# Fitting a minibinder to a DUF2147 domain-containing protein

This site on a DUF2147 domain-containing protein from Flavobacteriaceae poses a mixed chemical problem. Its strands and loops present aromatic rings beside lysine and arginine side chains, so a binder has to cover greasy surface while accommodating nearby charges.

Target sequence: MKNWLLSISFGLLSCFYSNAQDIFGKWETYNRHTGEVRSIVEVFQKNGKVYGKVLRIMDKEDRDNLCTECEGDDKNQKIEGLVLMKNYEKDGEEYVDGTITNPNDGKVYRSKIWLDENDPNILNVRGYIGFFYKTMEWERMTE

Starting minibinder, 77 residues: QDEDFEALNEIEDLTRDELRRLRLLIGMGGASPRVIARYFPSAGAVRAFRAFVRNSSPEEFERFVEENADFFRNFDQ

Here is the predicted structure of the unmutated complex.
Amino acid sequence: MKNWLLSISFGLLSCFYSNAQDIFGKWETYNRHTGEVRSIVEVFQKNGKVYGKVLRIMDKEDRDNLCTECEGDDKNQKIEGLVLMKNYEKDGEEYVDGTITNPNDGKVYRSKIWLDENDPNILNVRGYIGFFYKTMEWERMTE
Amino acid sequence: QDEDFEALNEIEDLTRDELRRLRLLIGMGGASPRVIARYFPSAGAVRAFRAFVRNSSPEEFERFVEENADFFRNFDQ
């Protein structure tokens, strides 16, 4: 009787860790000119794919801004609360083949994301266009 | 690292006109070869860009800049 209780306890804890250890959670994005936190993005998994949602825009004057240049279901939706990162799939230590939308101009880029090799509190977010790429670094939100 | 070195070598071999066009595209008129190299995933990507520039009319290149410059200005906004 005592041994099965310990086994059950470990099993329950294992299930609880399914989303927490990797890229999932809240990330701070930055204004590249000022270095100030611009937004909080929540990275989450749904149906085996990974998404990122704008959880908060820090500047109160921008919180009601709409994605007027977005296409499809995102068009004219409030940017705060919008899912701007879509459909990433795990490939080793990276999440690949996703897209990221810039809500300011509605442009959509192919993308991959991964935790920094040296610092798990840094999320690398890479976008691609044509011959080029650019990588952003987001920092894990401290709660 | 080896890919960064190879891309840098290709960028250092750009003609003056190719470099001017690339600086215009990324919006950094004084960008060094090392800064420019950060935008390419490989030496092969640099060579493909050079081939594109070589085969483009000035009008085609200006359209390419208009369609892609937002990436460099806005992606990290």

All structures and effects on binding described here come from computation, not from experiment. Each variant is built on the current lead, initially the starting design, and compared with it. Swaps always refer to binder residues.

## 1. F72I

F72I ranks far worse. In the lead, binder Phe72 in helix 5 rests against target Phe132 and makes a backbone hydrogen bond to target Lys134. Isoleucine retains the backbone groups, so the loss may reflect the missing ring or awkward branching in a helix. The variant has no reliable pose in which to check this.

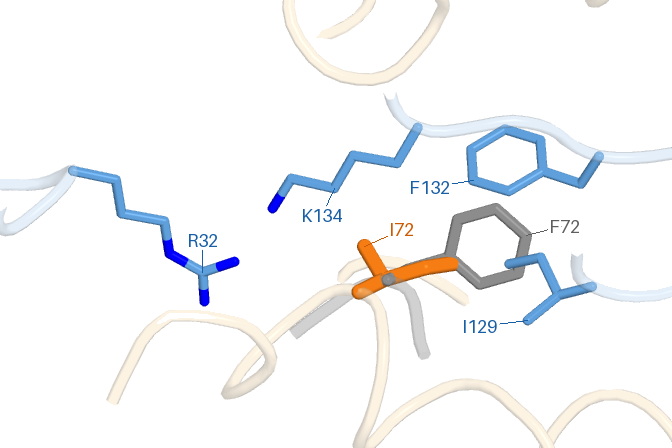
F72I near target Arg32, Ile129, Phe132 and Lys134, with the old side chain gray, the new one orange and target residues blue. These views use one predicted model apiece and draw its polar contacts as dashes; some don't hold up in repeat predictions, and the text doesn't count them.

## 2. D76Y

The predicted effect of D76Y is strongly negative. Asp76, in the binder's terminal loop, forms salt bridges with target Arg32 and Lys134 and touches target Met136. Tyrosine's placement is uncertain, but a bulky neutral ring cannot supply that charge pairing, which probably explains the drop.

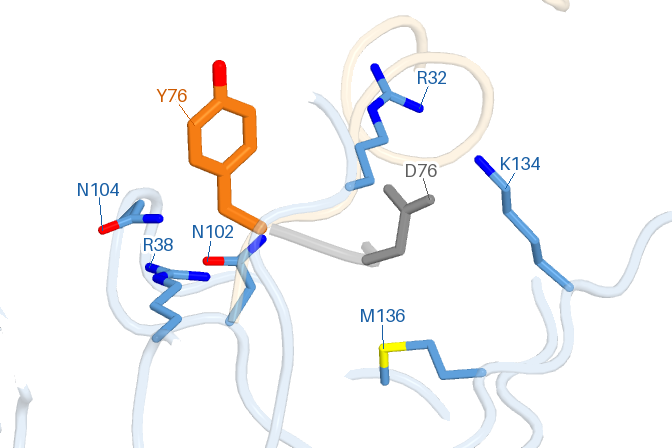
D76Y overlaid on the lead's pose, near target Arg32, Lys134 and Met136.

## 3. L25A/F64R/N68S

Together, L25A/F64R/N68S rank much worse. Binder Leu25 in helix 2 meets target Phe132; in helix 5, Phe64 covers target Phe131 and Phe132, and Asn68 touches target Ile129. The new contacts are unresolved. Trimming leucine and putting a charge beside the rings may spoil a hydrophobic patch, though no swap is isolated.

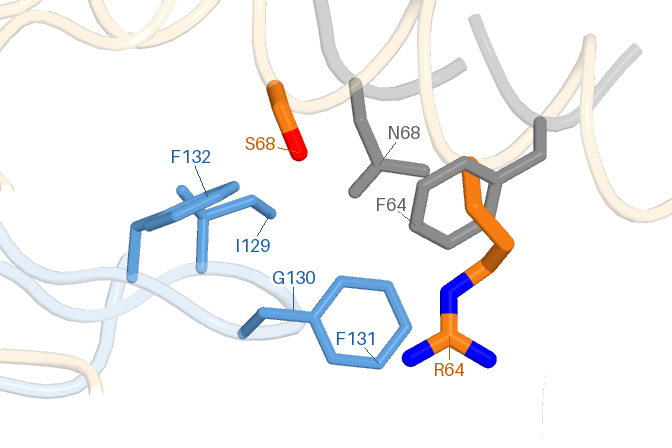
F64R and N68S beside target Ile129, Gly130, Phe131 and Phe132.

## 4. I26L

I26L has a large negative predicted effect. Binder Ile26, in helix 2, has no steady contact with the target, yet the leucine variant cannot be placed with confidence. The contacts do not explain this result.

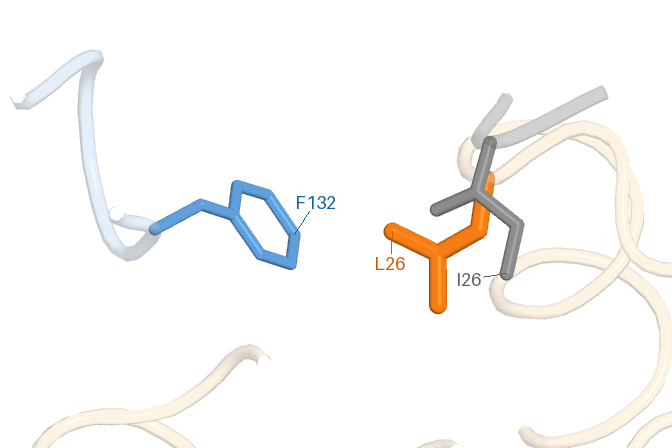
I26L shown with target Phe132.

## 5. L25M/F75H/D76Y

The variant L25M/F75H/D76Y ranks far worse. Binder Phe75, in the terminal loop, lies against target Ile100, Tyr109, Gly127, Lys134 and Met136, a largely nonpolar surface that may suit histidine less well. The variant also removes the binder's Asp76 charge and alters Leu25 beside target Phe132. No dependable pose emerges, and the blame cannot be divided.

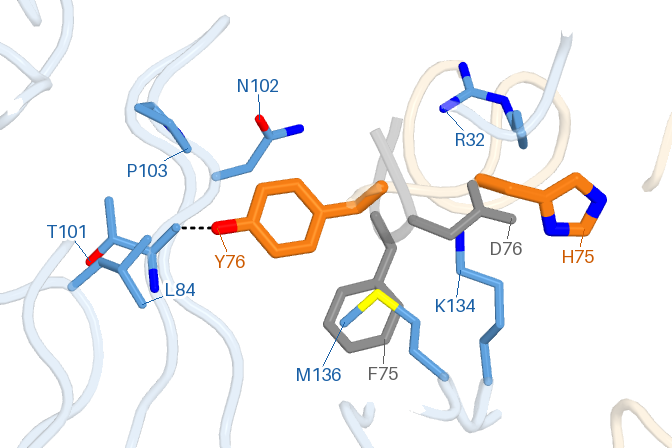
D76Y and F75H near target Arg32, Asn102, Lys134 and Met136.

## 6. Y39L/A43D/D76P

For Y39L/A43D/D76P, the predicted effect is sharply negative. Binder Tyr39 in helix 3 hydrogen-bonds backbone to backbone with target Tyr133 and leans on target Lys134, while binder Ala43 in helix 4 has no persistent partner. Proline removes the charge at 76 and constrains the loop, a plausible contributor, but the new arrangement is uncertain.

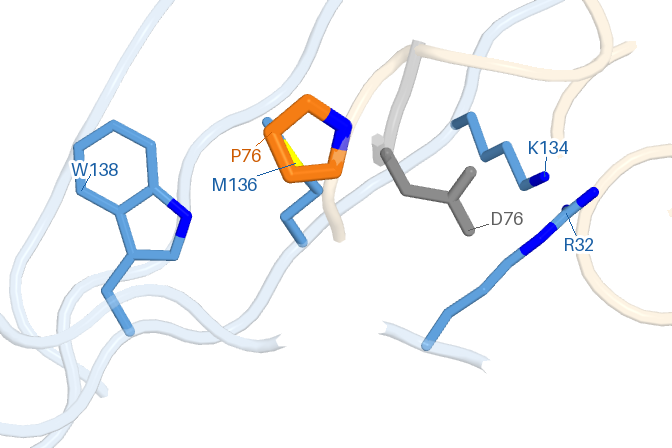
D76P overlaid on the lead's pose, near target Arg32, Lys134, Met136 and Trp138.

## 7. Y39W/F49M/F75Q

Y39W/F49M/F75Q ranks much worse than the current lead. Binder Phe49 in helix 4 contacts target Phe131 and Phe132. The swaps remove its ring and that of binder Phe75, while enlarging the ring next to target Lys134. Lost aromatic packing is a reasonable guess, with no trustworthy pose to confirm it.

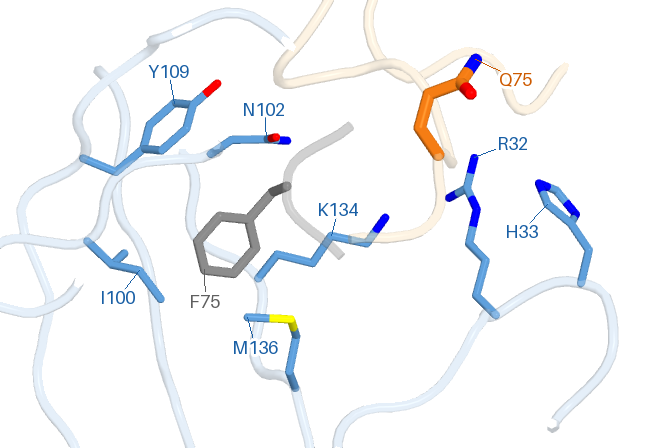
F75Q overlaid on the lead's pose, near target Ile100, Tyr109, Lys134 and Met136.

## 8. F40L/E67W/Q77E

The combination F40L/E67W/Q77E has a strongly negative predicted effect. Binder loop residue Phe40 sits against target Phe131 and Phe132, and Glu67 in helix 5 only grazes target Lys107. The binder's last residue, Gln77, hydrogen-bonds to target His33 and has a backbone hydrogen bond with target Arg38. Shape and charge change together and the variant's position is unclear, leaving the cause open.

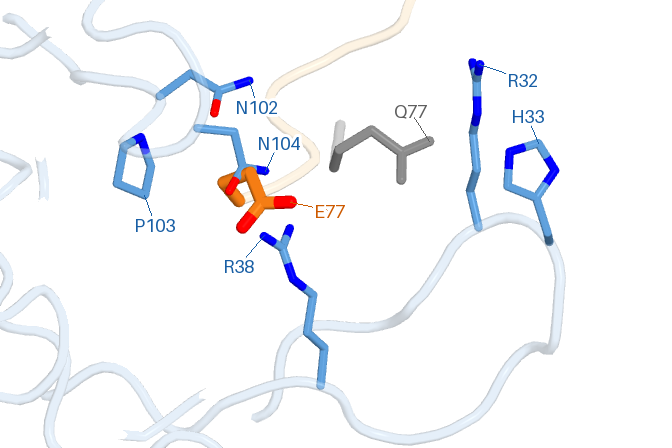
Q77E overlaid on the lead's pose, near target Arg32, His33 and Arg38.

## 9. F71V/N74H/F75E

With F71V/N74H/F75E, the design ranks far worse. In binder helix 5, Phe71 spans target Tyr109, Gly127, Tyr128, Ile129, Tyr133 and Lys134, while Asn74 makes a backbone hydrogen bond to target Asn102. Valine probably underfills the Phe71 site, and glutamate at 75 would bring charge to a greasy surface. Both ideas remain inferences, as the new contacts are undetermined.

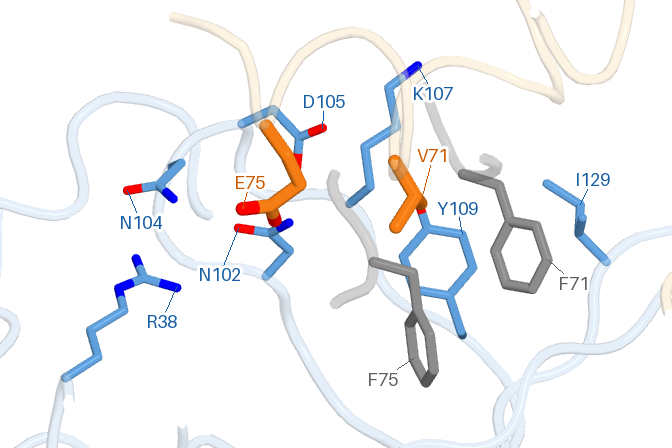
F75E and F71V overlaid on the lead's pose, near target Asn102, Tyr109 and Ile129.

## 10. F40Y

F40Y ranks worse. It adds only a hydroxyl to the binder ring lying against target Phe131 and Phe132, yet the complex is no longer modelled confidently. This spot may lack the room or the polar partner that a hydroxyl needs.

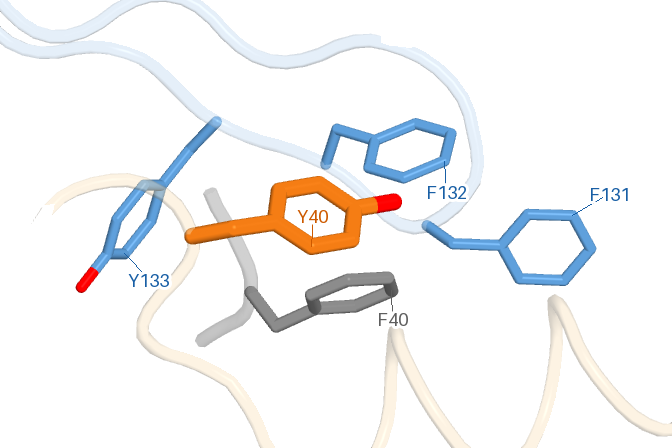
F40Y overlaid on the lead's pose, beside target Phe131, Phe132 and Tyr133.

## 11. Y39F

Y39F leaves the ranking essentially unchanged. Binder Phe39 keeps both the backbone bond with target Tyr133 and the packing against target Lys134, so the hydroxyl appears dispensable. The swap is not carried forward, and the starting design remains the current lead.

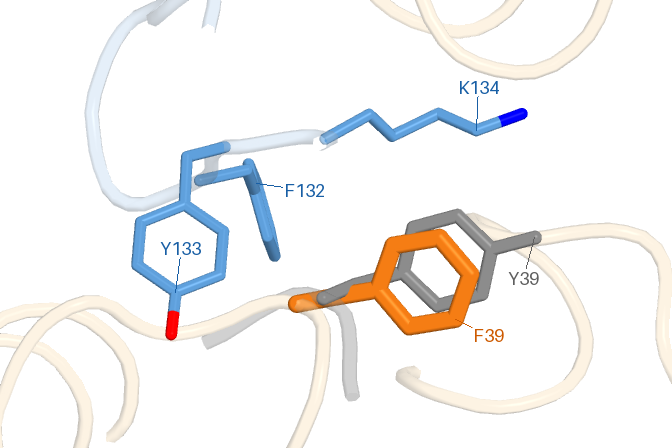
Y39F beside target Phe132, Tyr133 and Lys134.

## 12. F49I

The predicted effect of F49I is large and negative. Binder Phe49 offers a flat ring to target Phe131 and Phe132. Shorter, branched isoleucine may fail to reach them or may unsettle helix 4; its position cannot be established.

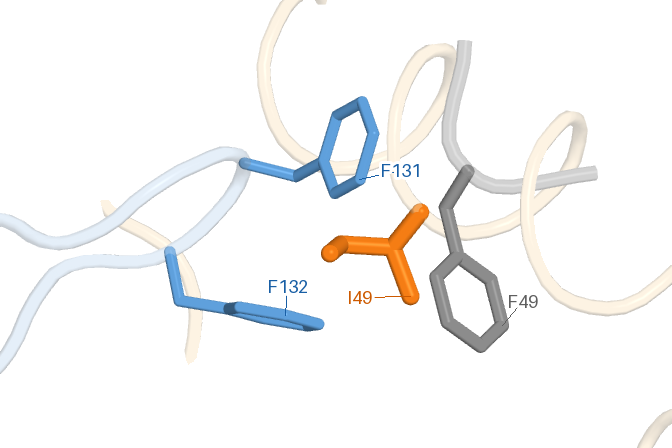
F49I overlaid on the lead's pose, beside target Phe131 and Phe132.

## 13. L22V/F40L/D76S

L22V/F40L/D76S ranks much worse. Binder Leu22 in helix 2 and loop residue Phe40 both help enclose target Phe132, and both shrink. Serine at 76 also cannot form salt bridges with target Arg32 and Lys134. Any of these changes could contribute, and the modelled complex is too uncertain to say more.

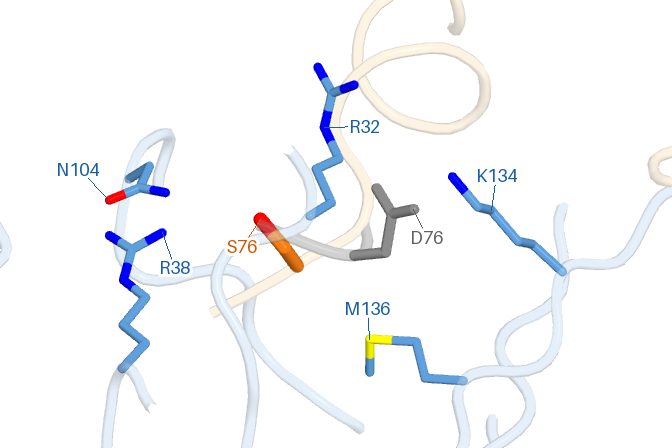
D76S near target Arg32, Arg38, Lys134 and Met136.

## 14. Y39L/F49Y/N68S

Y39L/F49Y/N68S ranks better and becomes the current lead. Binder Leu39 keeps the backbone bond with target Tyr133 but loses target Lys134. Binder Tyr49 retains target Phe131 but not Phe132, and binder Ser68 only brushes target Ile129 and Phe132.

Elsewhere, binder Ile26 reaches target Phe132, binder Arg38 gains a backbone hydrogen bond to target Tyr133, and binder Phe64 meets target Gly130. Binder Asp70 also no longer sits close to the like charge of target Asp105. This adjusted fit may outweigh the local losses, though no single swap can take the credit.

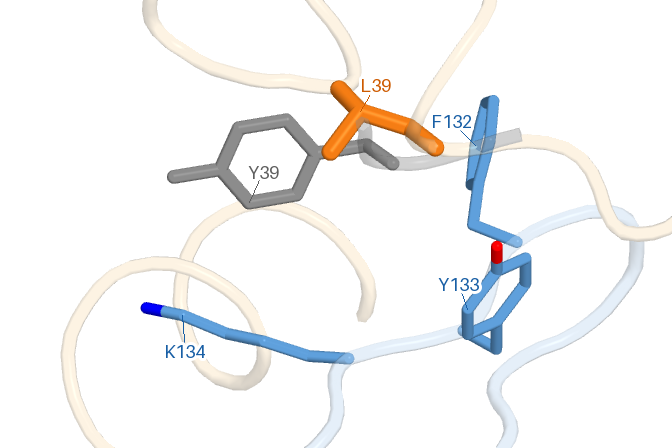
Y39L beside target Phe132, Tyr133 and Lys134.

## 15. L39F/F40Y/A48W

On the new lead, L39F/F40Y/A48W has a strongly negative predicted effect. Binder Ala48 in helix 4 sits against target Phe131, where tryptophan may be too large, and F40Y was unfavorable alone in variant 10. With no credible pose, the part played by binder Phe39 beside target Tyr133 is unknown.

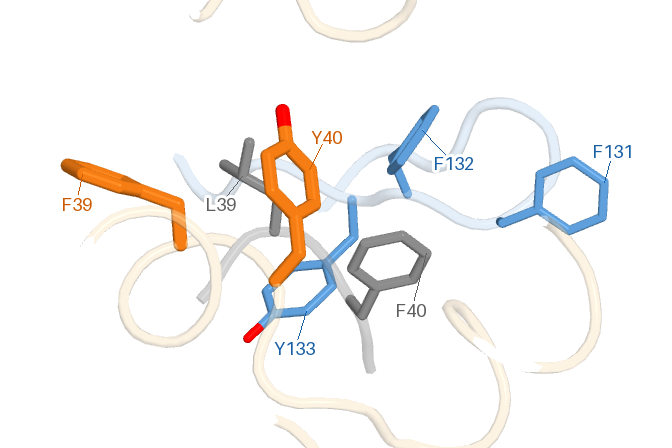
F40Y and L39F overlaid on the lead's pose, beside target Phe131, Phe132 and Tyr133.

## 16. L39F

L39F alone ranks far better and is carried forward. Binder Phe39 holds the backbone bond with target Tyr133 and recovers packing on target Lys134, probably because a ring covers the lysine's hydrocarbon stem better than leucine does. Binder Tyr49 and Ser68 now settle against target Phe132, while the contacts gained in variant 14 by binder Ile26, Arg38 and Phe64 disappear. The drop in variant 15 therefore points to F40Y, A48W or both.

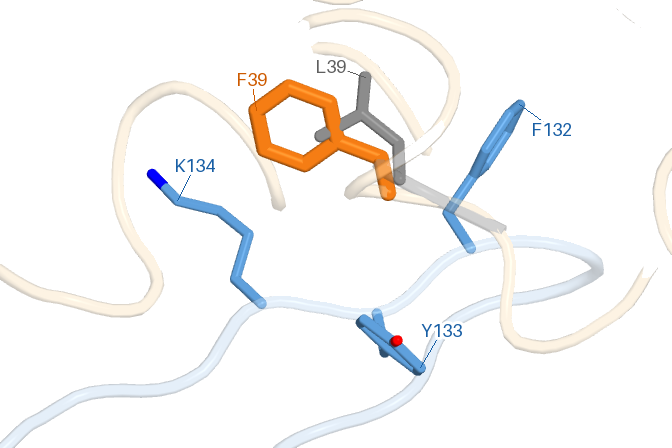
L39F beside target Phe132, Tyr133 and Lys134.

## 17. I26L

Made on this lead, I26L ranks far worse. Neither side chain steadily touches the target. Binder Arg38 regains its backbone bond to target Tyr133, but binder Phe39 loses its packing on target Lys134. Taken with variant 4, this suggests that Ile26 acts indirectly, perhaps by positioning the binder's helices.

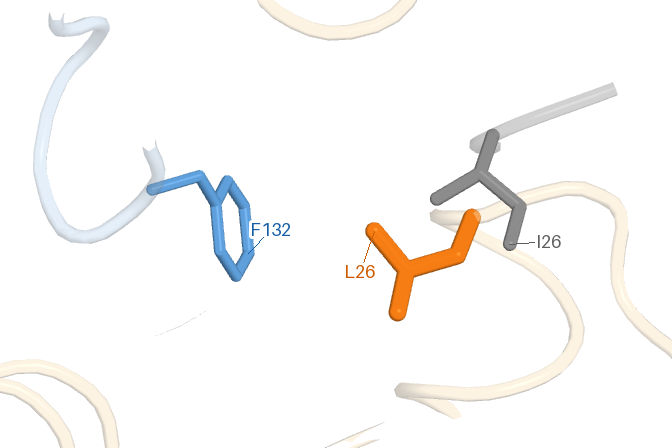
I26L shown with target Phe132.

## The final design

The best design is variant 16, which carries Y39F/F49Y/N68S relative to the start, ranks far better than it and has a confidently predicted interface. Since Y39F alone is neutral, the gain appears to require F49Y, N68S or both.

Final sequence: QDEDFEALNEIEDLTRDELRRLRLLIGMGGASPRVIARFFPSAGAVRAYRAFVRNSSPEEFERFVEESADFFRNFDQ

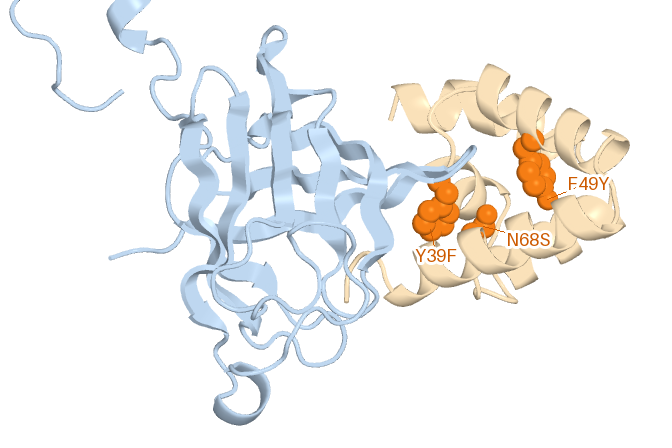
The final complex, with the target pale blue, the binder pale orange and side chains that differ from the start as orange spheres.

## What this target wants from a binder

The predictions favor a hydrophobic, ring-rich enclosure for target Phe131 and Phe132, built from binder Leu22, Leu25, Phe40, Ala48, Tyr49, Phe52 and Phe64, with Ser68 alongside. They prefer phenylalanine to tyrosine at 40 and an aromatic ring at 49. At binder position 39, they favor a ring that covers target Lys134 while the backbone pairs with target Tyr133.

Across the target's strands, binder Phe71 and Phe75 provide broad modelled packing, although they are only ever swapped in combinations. A negative charge at binder position 76 complements target Arg32 and Lys134, and binder Asp70 pairs with target Lys107.

The predictions argue against isoleucine in place of the rings at 49 or 72, against losing the acid at 76 and, less directly, against bulk at 48 or charge at 64. They also favor keeping binder Ile26, even though it makes no steady target contact in the final design.